# A nanobody against a phage tail protein

A protein surface that mixes exposed hydrocarbon with polar side chains and backbone poses a chemical problem. A binder must cover the nonpolar parts closely while replacing the hydrogen bonds that the polar parts would otherwise make with water. Here the target was a phage tail protein from Enterobacteriaceae, and the binder was a nanobody. All structures and changes in binding described here were computed, not measured.

Target sequence: MANLTFSNNIKLSDFTLSSKSPQYSNQSWTGALIQRSTGVQWYTFNFTLNFNQRDRQEVLAFIAEYSQGKLFTIPLGHLSTYKGKQTGAVSVKNDVKRGVYKFTTASAQQLEVGTMIQFGNHKKIYQIVANTGTEVSIFPALQANIQANETVFYNGLVIEARLDVDNDFQMPVTNLVAITFKCTEVVR

Starting nanobody: DVQLVESGGGLVQPGGSLRLSCAYSGSIFYAFNVDWYRQAPGKERELVAGIGTGEFGDADSTNYADSVKGRFTISRDSAKNTVYLQMNSLKPEDTAVYYCNALVWRDDRRYYYWGQGTQVTVSS

A model of the two together, with the target as the first chain:
């Protein structure tokens, strides 16, 4: 699994993060639209590489290596900067199995609803939907088992992803180049 | 392994200034965040200021405890792997051991590291 970096000659910008959560929808026998959550969620994101045409080979190498579905990991940067009240480490109190939507923290904490978090043993990004101070509910449900003393990261988040198959990688002839990449979080 | 080394502490009169440095070294892929904490005798360690690494041309993000806003400034020199805490208008209640704490990415894992601390004493 590759941790993605670029040299200082390649500038990354326009990092956008989108949550995808498909819903079941049906039309009732009265014609009303009924929607239900599937319980499945993942992120998609875009980023733009900005570079001088003379530095294009690094970008071409990236495209060649990753355009066929190779996984990479990239920091979320400022999108994952925590500005809330919690300070210090947060850890899991008990083992929790995949598919469970809440966990207990080893000690009281102040993580806010809406905070993105990750566990130390896998790279799925979860969002806090409720918190009692020791019991945290997340969406989506856990996609891997977590163990007692597992660290809960609420800052320094990363995203594991691959390039979408429908990217169109055009290299213009201009001196300053901007290429946007579409990416999807890995779901396991 | 990763090491954090604080420096710049010392004795200063009220109203004076100090600049603390936190230099980090070792096998680091990426440093997400570097925070300054302080601990006065008999008290719990408290957050003073933090700086999150700006990525991809973005500015670094900073935050401060209310007790130090307007007096302390945190900054980063990424070329030197060093975070600074400029402390102005120092008061006796700022007396403490100051620690840096970093959240780093190494070996495909995230770790918190602490420095050994540097003493700041504000007294006449």
């Amino acid at each position: 699994m590759a941790n993605l970096t670029f040299s200082n000659n390649i500038k990354l910008s326009d990092f956008t993060l989108s949550s995808k959560s498909p819903q079941y929808s049906n039309q009732s026998w009265t014609g009303a639209l009924i929607q239900r959550s599937t319980g499945v969620q993942w992120y998609t994101f875009n980023f733009t590489l900005n570079f001088n045409q003379r530095d294009r080979q690094e970008v071409l190498a990236f495209i060649a290596e990753y355009s066929q579905g190779k996984l990479f990991t990239i920091p979320l940067g400022h999108l994952s900067t925590y500005k809330g009240k919690q300070t210090g480490a947060v850890s899991v109190k008990n083992d929790v199995k995949r598919g469970v939507y809440k966990f207990t923290t080893a000690s009281a904490q102040q993580l806010e609803v809406g905070t993105m978090i990750q566990f130390g043993n896998h790279k799925k990004i979860y969002q806090i939907v409720a918190n009692t101070g020791t019991e945290v509910s997340i969406f989506p449900a856990l996609q891997a088992n977590i163990q007692a003393n597992e660290t809960v990261f609420y800052n320094g988040l990363v995203i594991e992803a691959r390039l979408d198959v429908d990217n169109d990688f055009q290299m213009p002839v201009t001196n300053l180049v901007a290429i946007t990449f579409k990416c999807t979080e890995v779901v396991r | 392994d990763v090491q954090l080394v604080e420096s710049g502490g010392g004795l200063v009169q009220p109203g004076g200034s100090l600049r603390l440095s936190c230099a980090y070294s070792g096998s680091i892929f990426y440093a997400f965040n570097v925070d300054w904490y302080r601990q006065a005798p008999g008290k719990e360690r408290e957050l003073v200021a933090g700086i999150g690494t700006g990525e991809f041309g973005d500015a670094d993000s900073t935050n401060y405890a209310d007790s130090v806003k307007g007096r302390f400034t945190i900054s980063r020199d990424s070329a030197k792997n060093t975070v600074y805490l400029q402390m102005n208008s120092l008061k006796p209640e700022d007396t403490a051991v100051y620690y840096c704490n970093a959240l780093v990415w190494r070996d495909d894992r995230r770790y918190y590291y602490w420095g050994q601390g540097t003493q700041v004493t504000v007294s006449s």

Residues are numbered sequentially along each chain, not by an antibody scheme. Mutations always refer to the binder, and each mutant was made from and compared with the working design, the best design up to that point.

In the starting model, the binder's CDR1 loop lay against target Asn3, Thr5 and Pro75. CDR2 reached target Leu12, Phe15, Ile74 and His78, while CDR3 spread over a surface including target Gln118, Lys123, Phe153 and Val158.

## CDR3 at target Phe153

With Tyr112Leu in place, the binder was predicted to fall far short of the starting design. Tyr112, in CDR3, had rested against target Phe153, and the mutant could not be placed reliably on the target. Leucine is hydrophobic but shorter and branched, which suggested that this contact depended on the reach or flat face of the ring.

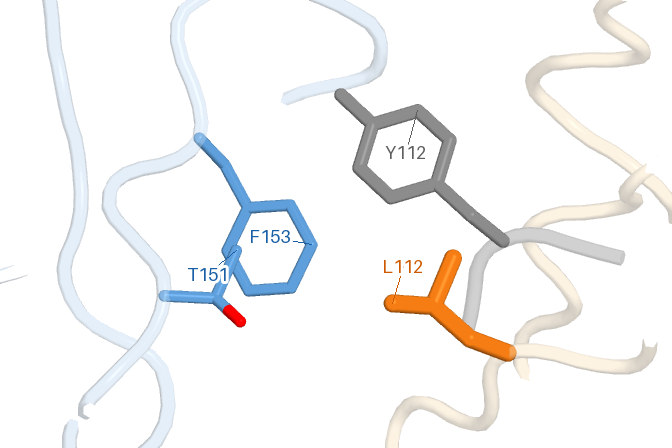
Tyr112Leu near target Thr151 and Phe153, with the old side chain in gray, the new one in orange and target residues in blue. Each close-up shows one of several predicted models, with close polar atoms joined by dashes; the text counts only contacts that most of the models share.

## CDR2 and the surface around target Leu12 and His78

Asp58Ile, in CDR2, gave a binder likely on par with the working design. Asp58 had touched and hydrogen-bonded to target His78, in a helix. Isoleucine cannot make that bond, and in a shifted pose it lay against target Phe6 and Leu12. Binder Tyr30 and Glu55 gained contacts while Leu47 and Trp105 lost some, so gains and losses may have cancelled. The mutation was not kept.

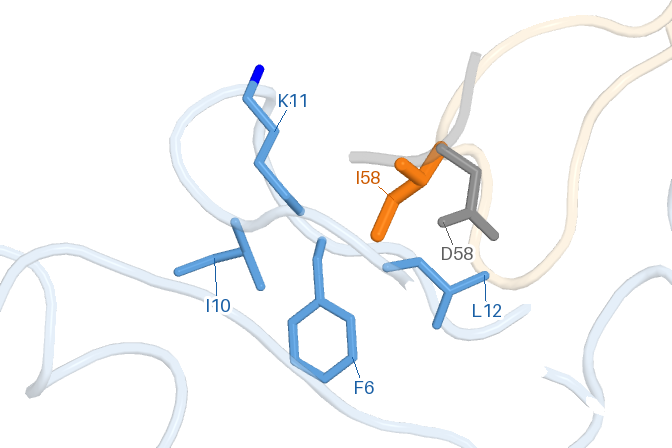
Asp58Ile near target Phe6 and Leu12, with the old binder laid onto the new pose.

Together, Asn33Tyr and Gly57Pro made the modelled binder far less sticky toward the target. Asn33 in CDR1 had only grazed target Asn155, as Gly57 in CDR2 had grazed target Leu12. No dependable pose emerged, and such slight contacts do not explain why. Added bulk or a stiffened backbone could have been responsible.

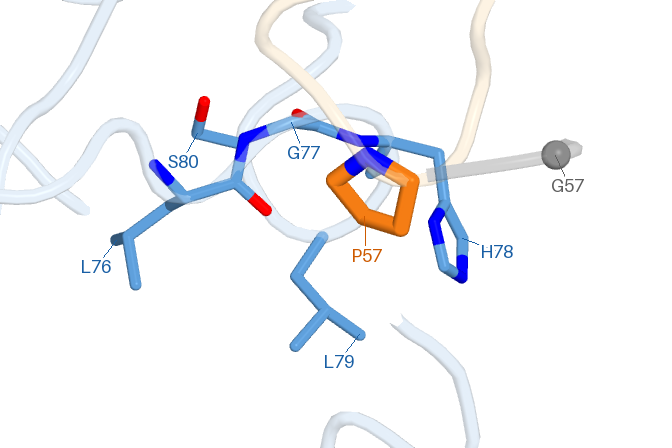
Gly57Pro near target Leu76, Gly77 and His78, with the mutant laid onto the earlier design's pose.

Phe56Asn with Asp108Gly sharply weakened predicted affinity, leaving the binding geometry uncertain. Phe56 in CDR2 had covered target Leu12, Phe15 and Ile74, a nonpolar patch poorly suited to a small amide. Asp108 in CDR3 had formed a salt bridge with target Lys123, which glycine cannot do. Either loss might have been decisive.

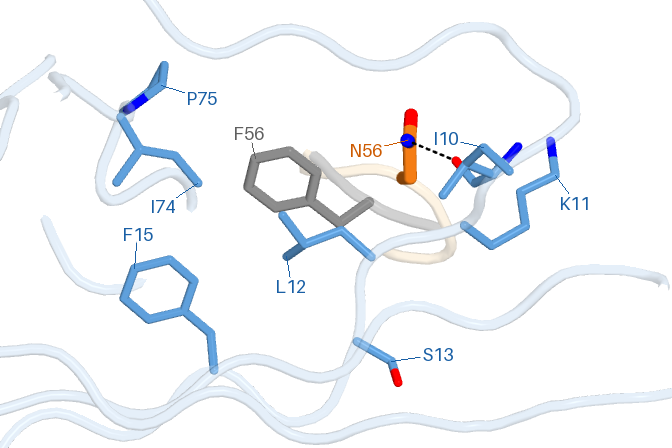
Phe56Asn near target Leu12, Phe15 and Ile74.

With Phe56Tyr and Asp58Glu in place, the binder was predicted to outperform the working design. Tyr56 stayed against target Leu12 and Phe15, exchanged Ile74 for Pro75 and Gly77, and hydrogen-bonded to the backbone of Pro75. The longer Glu58 still touched target His78 but lacked the earlier hydrogen bond. Tyrosine plausibly suited a greasy patch bordered by exposed backbone, although the mutations were not tested separately. This mutant became the working design.

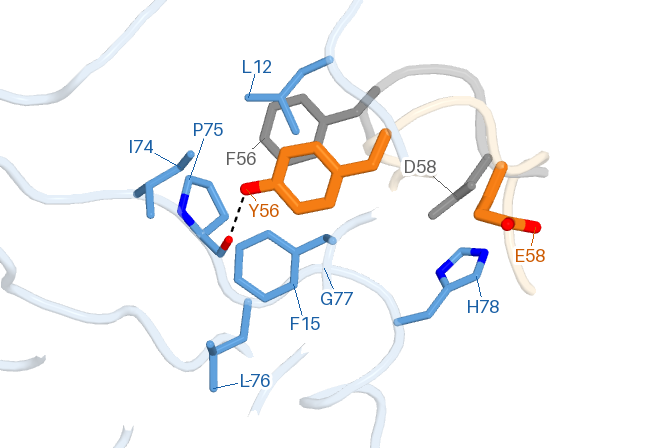
Phe56Tyr and Asp58Glu near target Leu12, Phe15, Pro75 and His78.

Tyr56Val with Leu103Tyr gave what was likely a far poorer binder, with no trustworthy pose. Valine lacked the ring and hydroxyl that Tyr56 had used at the target's Leu12 patch. In CDR3, Leu103 had fitted against target Phe153 and Asn155, where tyrosine may have been too large.

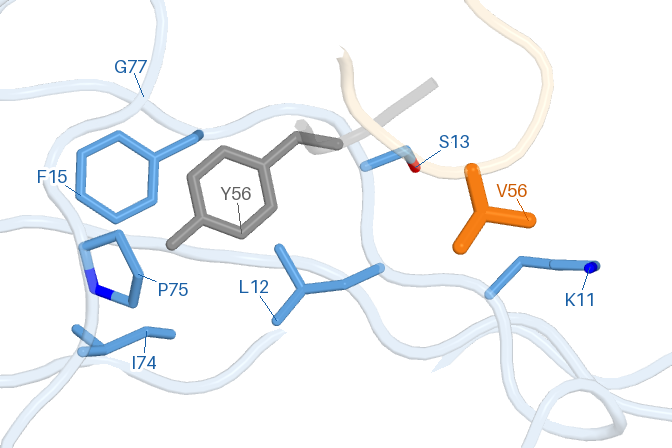
Tyr56Val near target Leu12, Phe15 and Pro75, with the mutant laid onto the earlier design's pose.

## Within CDR1

Ala31Leu rendered the binder stickier toward the target in the prediction. Neither alanine nor leucine made a lasting contact with the target. However, neighboring Tyr30 gained hydrogen bonds to the backbone of target Leu4 and Thr73, and binder Glu55 now touched target Pro75. The effect therefore seemed indirect, perhaps arising from a change in how the loop sat. Leu31 was carried forward.

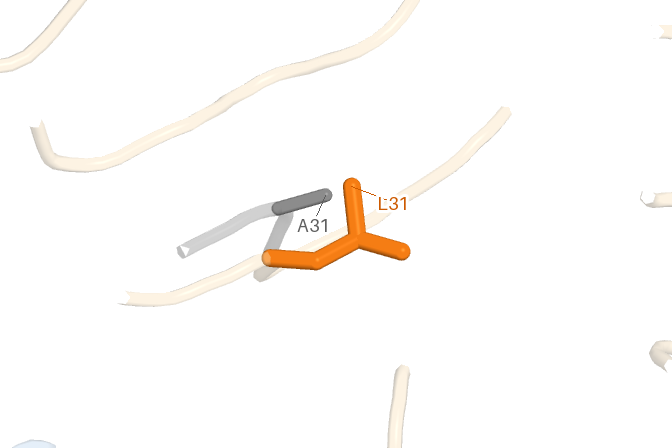
Ala31Leu, with no target residue close enough to be drawn.

## CDR2 and CDR3 around target Pro75 and Phe153

Glu55Leu with Arg110Gln improved predicted affinity. In CDR2, Glu55 had lain against target Pro75 and Gly77, whereas leucine touched only Pro75. In CDR3, Gln110 gave up arginine's packing against target Gln118 but preserved the hydrogen bonds to Gln118 and the Gly156 backbone, as well as the contact with Phe153.

Elsewhere, binder Phe32 gained contact with target Pro75, while Tyr30, Tyr56 and Asp108 lost their links to target Thr73, Phe15 and Asn3, respectively. The advantage may have come from having fewer charged groups to strip of water, though neither mutation could be credited alone. Both entered the working design.

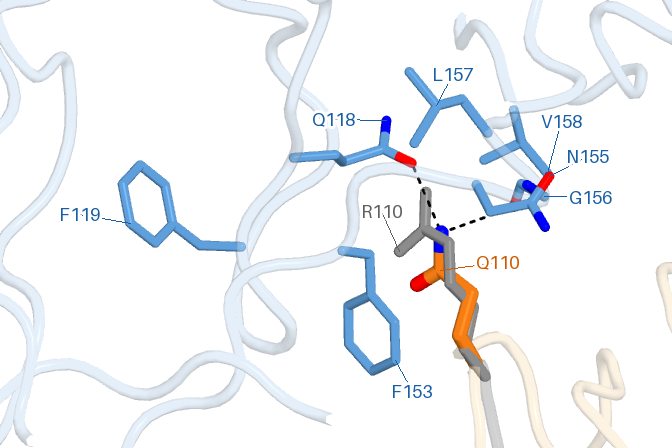
Arg110Gln near target Gln118, Phe153 and Gly156.

With Tyr112Met in place, the binder was predicted to underperform the working design by a wide margin. Tyr112 had by now been touching target Thr151 as well as Phe153, but methionine held no stable contact. Additional packing by binder Leu55 and Tyr56 did not compensate. As with leucine earlier, hydrophobicity alone appeared unable to replace the tyrosine.

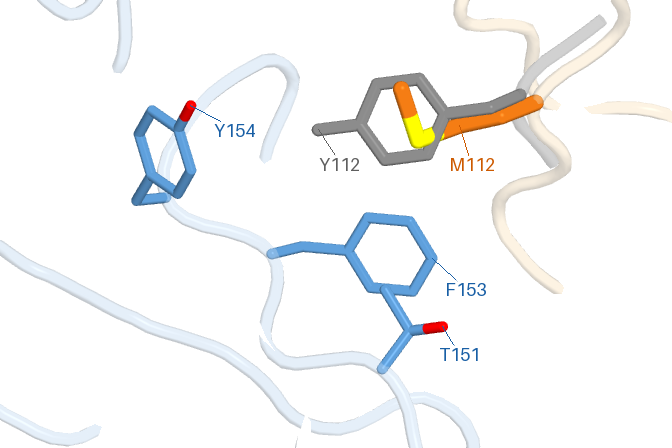
Tyr112Met near target Thr151, Phe153 and Tyr154.

Tyr56Lys gave a likely poorer binder. Tyrosine had covered target Leu12, Ile74 and Pro75 and bonded to the Pro75 backbone. Lysine instead hydrogen-bonded to target Asn8 and the Phe6 backbone, and its main chain paired with that of target Leu12. Binder Leu55 moved onto target Leu12 and Phe15, while Tyr30 lost its bond to target Leu4. The new polar contacts apparently did not repay the loss of the ring.

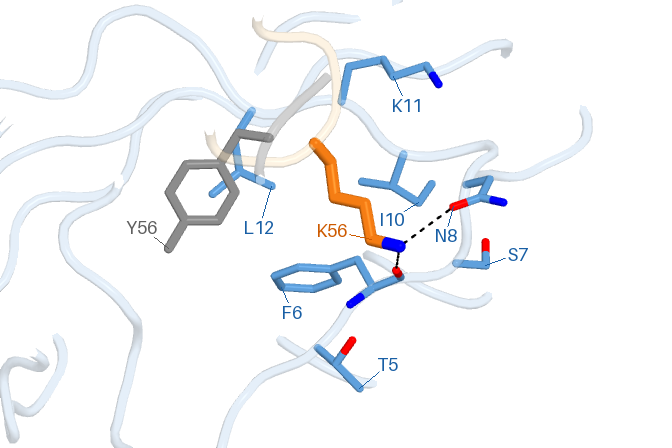
Tyr56Lys near target Phe6, Asn8 and Leu12.

Tyr56Phe with Leu103Trp left the modelled binder much less sticky, without a credible pose. Phenylalanine removed the hydroxyl and, presumably with it, the bond to target Pro75, but it had been accommodated in the starting design. Suspicion thus fell more on crowding by tryptophan at target Phe153 and Asn155, although this was not tested alone.

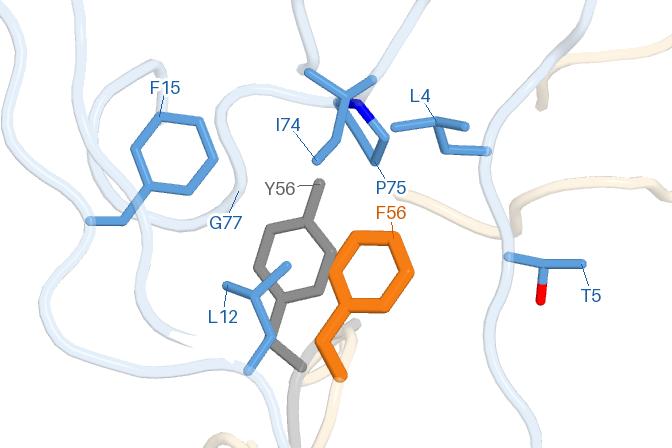
Tyr56Phe near target Leu12, Ile74 and Pro75.

Asp107Ser with Gln110Arg, both in CDR3, weakened predicted affinity. Asp107 had made no persistent contact, whereas the backbone of Ser107 hydrogen-bonded to target Asn3. Arginine retained glutamine's interactions and again packed against target Gln118, and binder Tyr30, Leu55 and Tyr56 also gained contacts. The contacts therefore did not explain the decline. It was consistent with a preference for glutamine at 110, but the serine could equally have caused it.

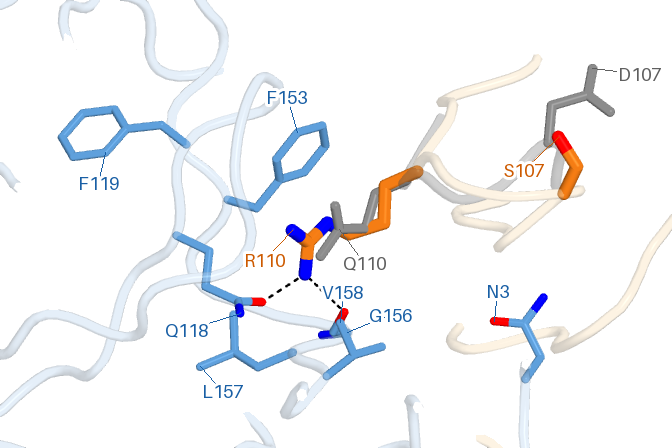
Gln110Arg and Asp107Ser near target Asn3, Gln118, Phe153 and Gly156.

With Tyr56Ser and Tyr112Phe in place, the binder was predicted to do far worse than the working design, and its position on the target was unresolved. Serine offered a hydroxyl but no ring to cover target Leu12, Ile74 and Pro75. Phenylalanine offered target Thr151 and Phe153 a ring but no hydroxyl. Whether position 112 needed its hydroxyl therefore remained open.

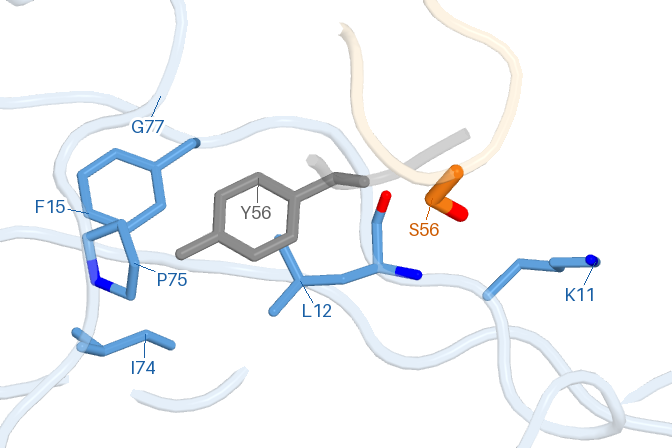
Tyr56Ser near target Leu12, Ile74 and Pro75, with the mutant laid onto the earlier design's pose.

Gly52Tyr with Tyr56Val, both in CDR2, gave a binder that was likely poorer. Gly52 had only brushed target His78, while Tyr52 reached target Thr81 and Asn155. Val56 left the tyrosine's site, touching target Lys11 and pairing backbones with Leu12. Binder Asn33 and Leu55 gained contacts, but Tyr30 lost its bond to target Leu4 and Phe32 left target Pro75. The rearrangement resembled that seen with Lys56, suggesting that the ring at 56 also helped to seat CDR1.

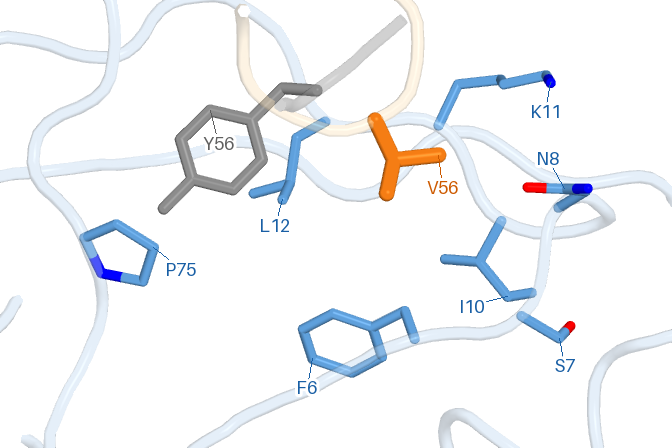
Tyr56Val near target Lys11, Leu12 and Pro75.

## CDR1 at target Leu4 and Pro75

Tyr30Phe with Phe32Leu made the binder far less sticky in the model. Tyr30 had touched target Asn3 and Pro75 and bonded to the Leu4 backbone, whereas phenylalanine kept no consistent contact. Leu32 still met target Pro75 and Gly156 but no longer reached Val158. Binder Leu103 and Trp105 also lost contact with target Asn155 and Lys123, respectively, despite some new packing by Leu55, Tyr56 and Trp105. The missing hydroxyl, the smaller side chain or both may have loosened the interface.

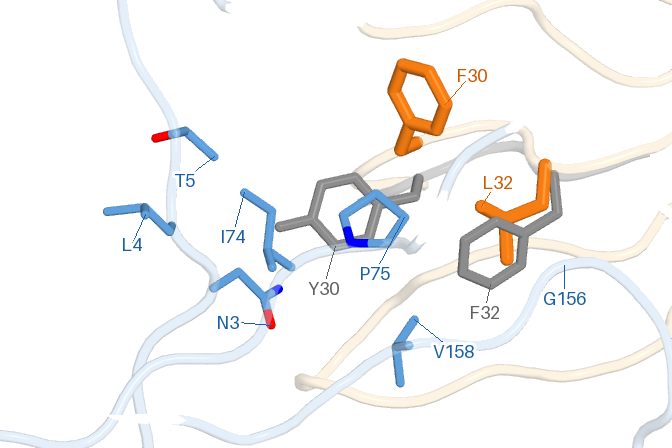
Tyr30Phe and Phe32Leu near target Asn3, Leu4, Pro75 and Val158.

## The complete interface

The best design overall carried Ala31Leu, Glu55Leu, Phe56Tyr, Asp58Glu and Arg110Gln. It was predicted to bind far better than the starting nanobody, and its interface was modelled with confidence.

Final nanobody: DVQLVESGGGLVQPGGSLRLSCAYSGSIFYLFNVDWYRQAPGKERELVAGIGTGLYGEADSTNYADSVKGRFTISRDSAKNTVYLQMNSLKPEDTAVYYCNALVWRDDRQYYYWGQGTQVTVSS

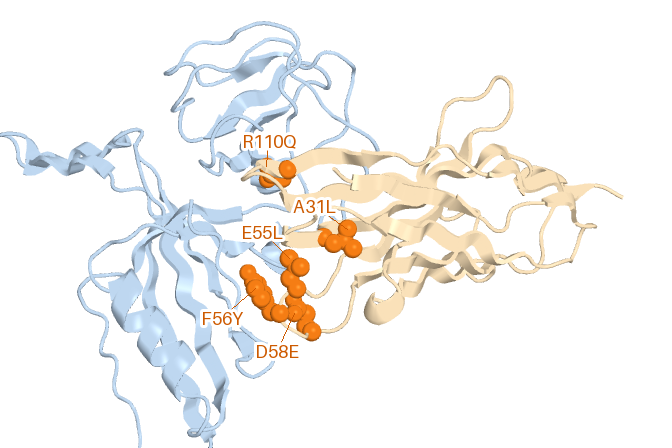
The final complex, with the target in pale blue, the binder in pale orange and the side chains that differ from the start as orange spheres.

The predictions favored aromatic side chains over the target's nonpolar patches, with hydrogen bonds to the adjoining backbone. The best-supported choices were binder Tyr56, over target Leu12, Ile74 and Pro75, and Tyr112, against target Thr151 and Phe153. Tyr30 and Phe32, tested only as a pair, were favored around target Pro75. Leucine was preferred to alanine at 31, apparently indirectly.

Support was less direct for binder Leu55 beside target Pro75, Glu58 at target His78 and a neutral hydrogen-bonding Gln110 at target Gln118 and Gly156. The same held for a moderately sized Leu103 by target Phe153 and an acidic Asp108 facing target Lys123. Binder Trp105 spanned target Asn3, Thr73, Lys123 and Val158 but was never varied.

The predictions argued against non-aromatic residues at binder positions 56 and 112 and, more tentatively, against large rings at 103 and the combination of Tyr33 with Pro57. They did not favor additional contacts for their own sake, particularly when these displaced the aromatic ones.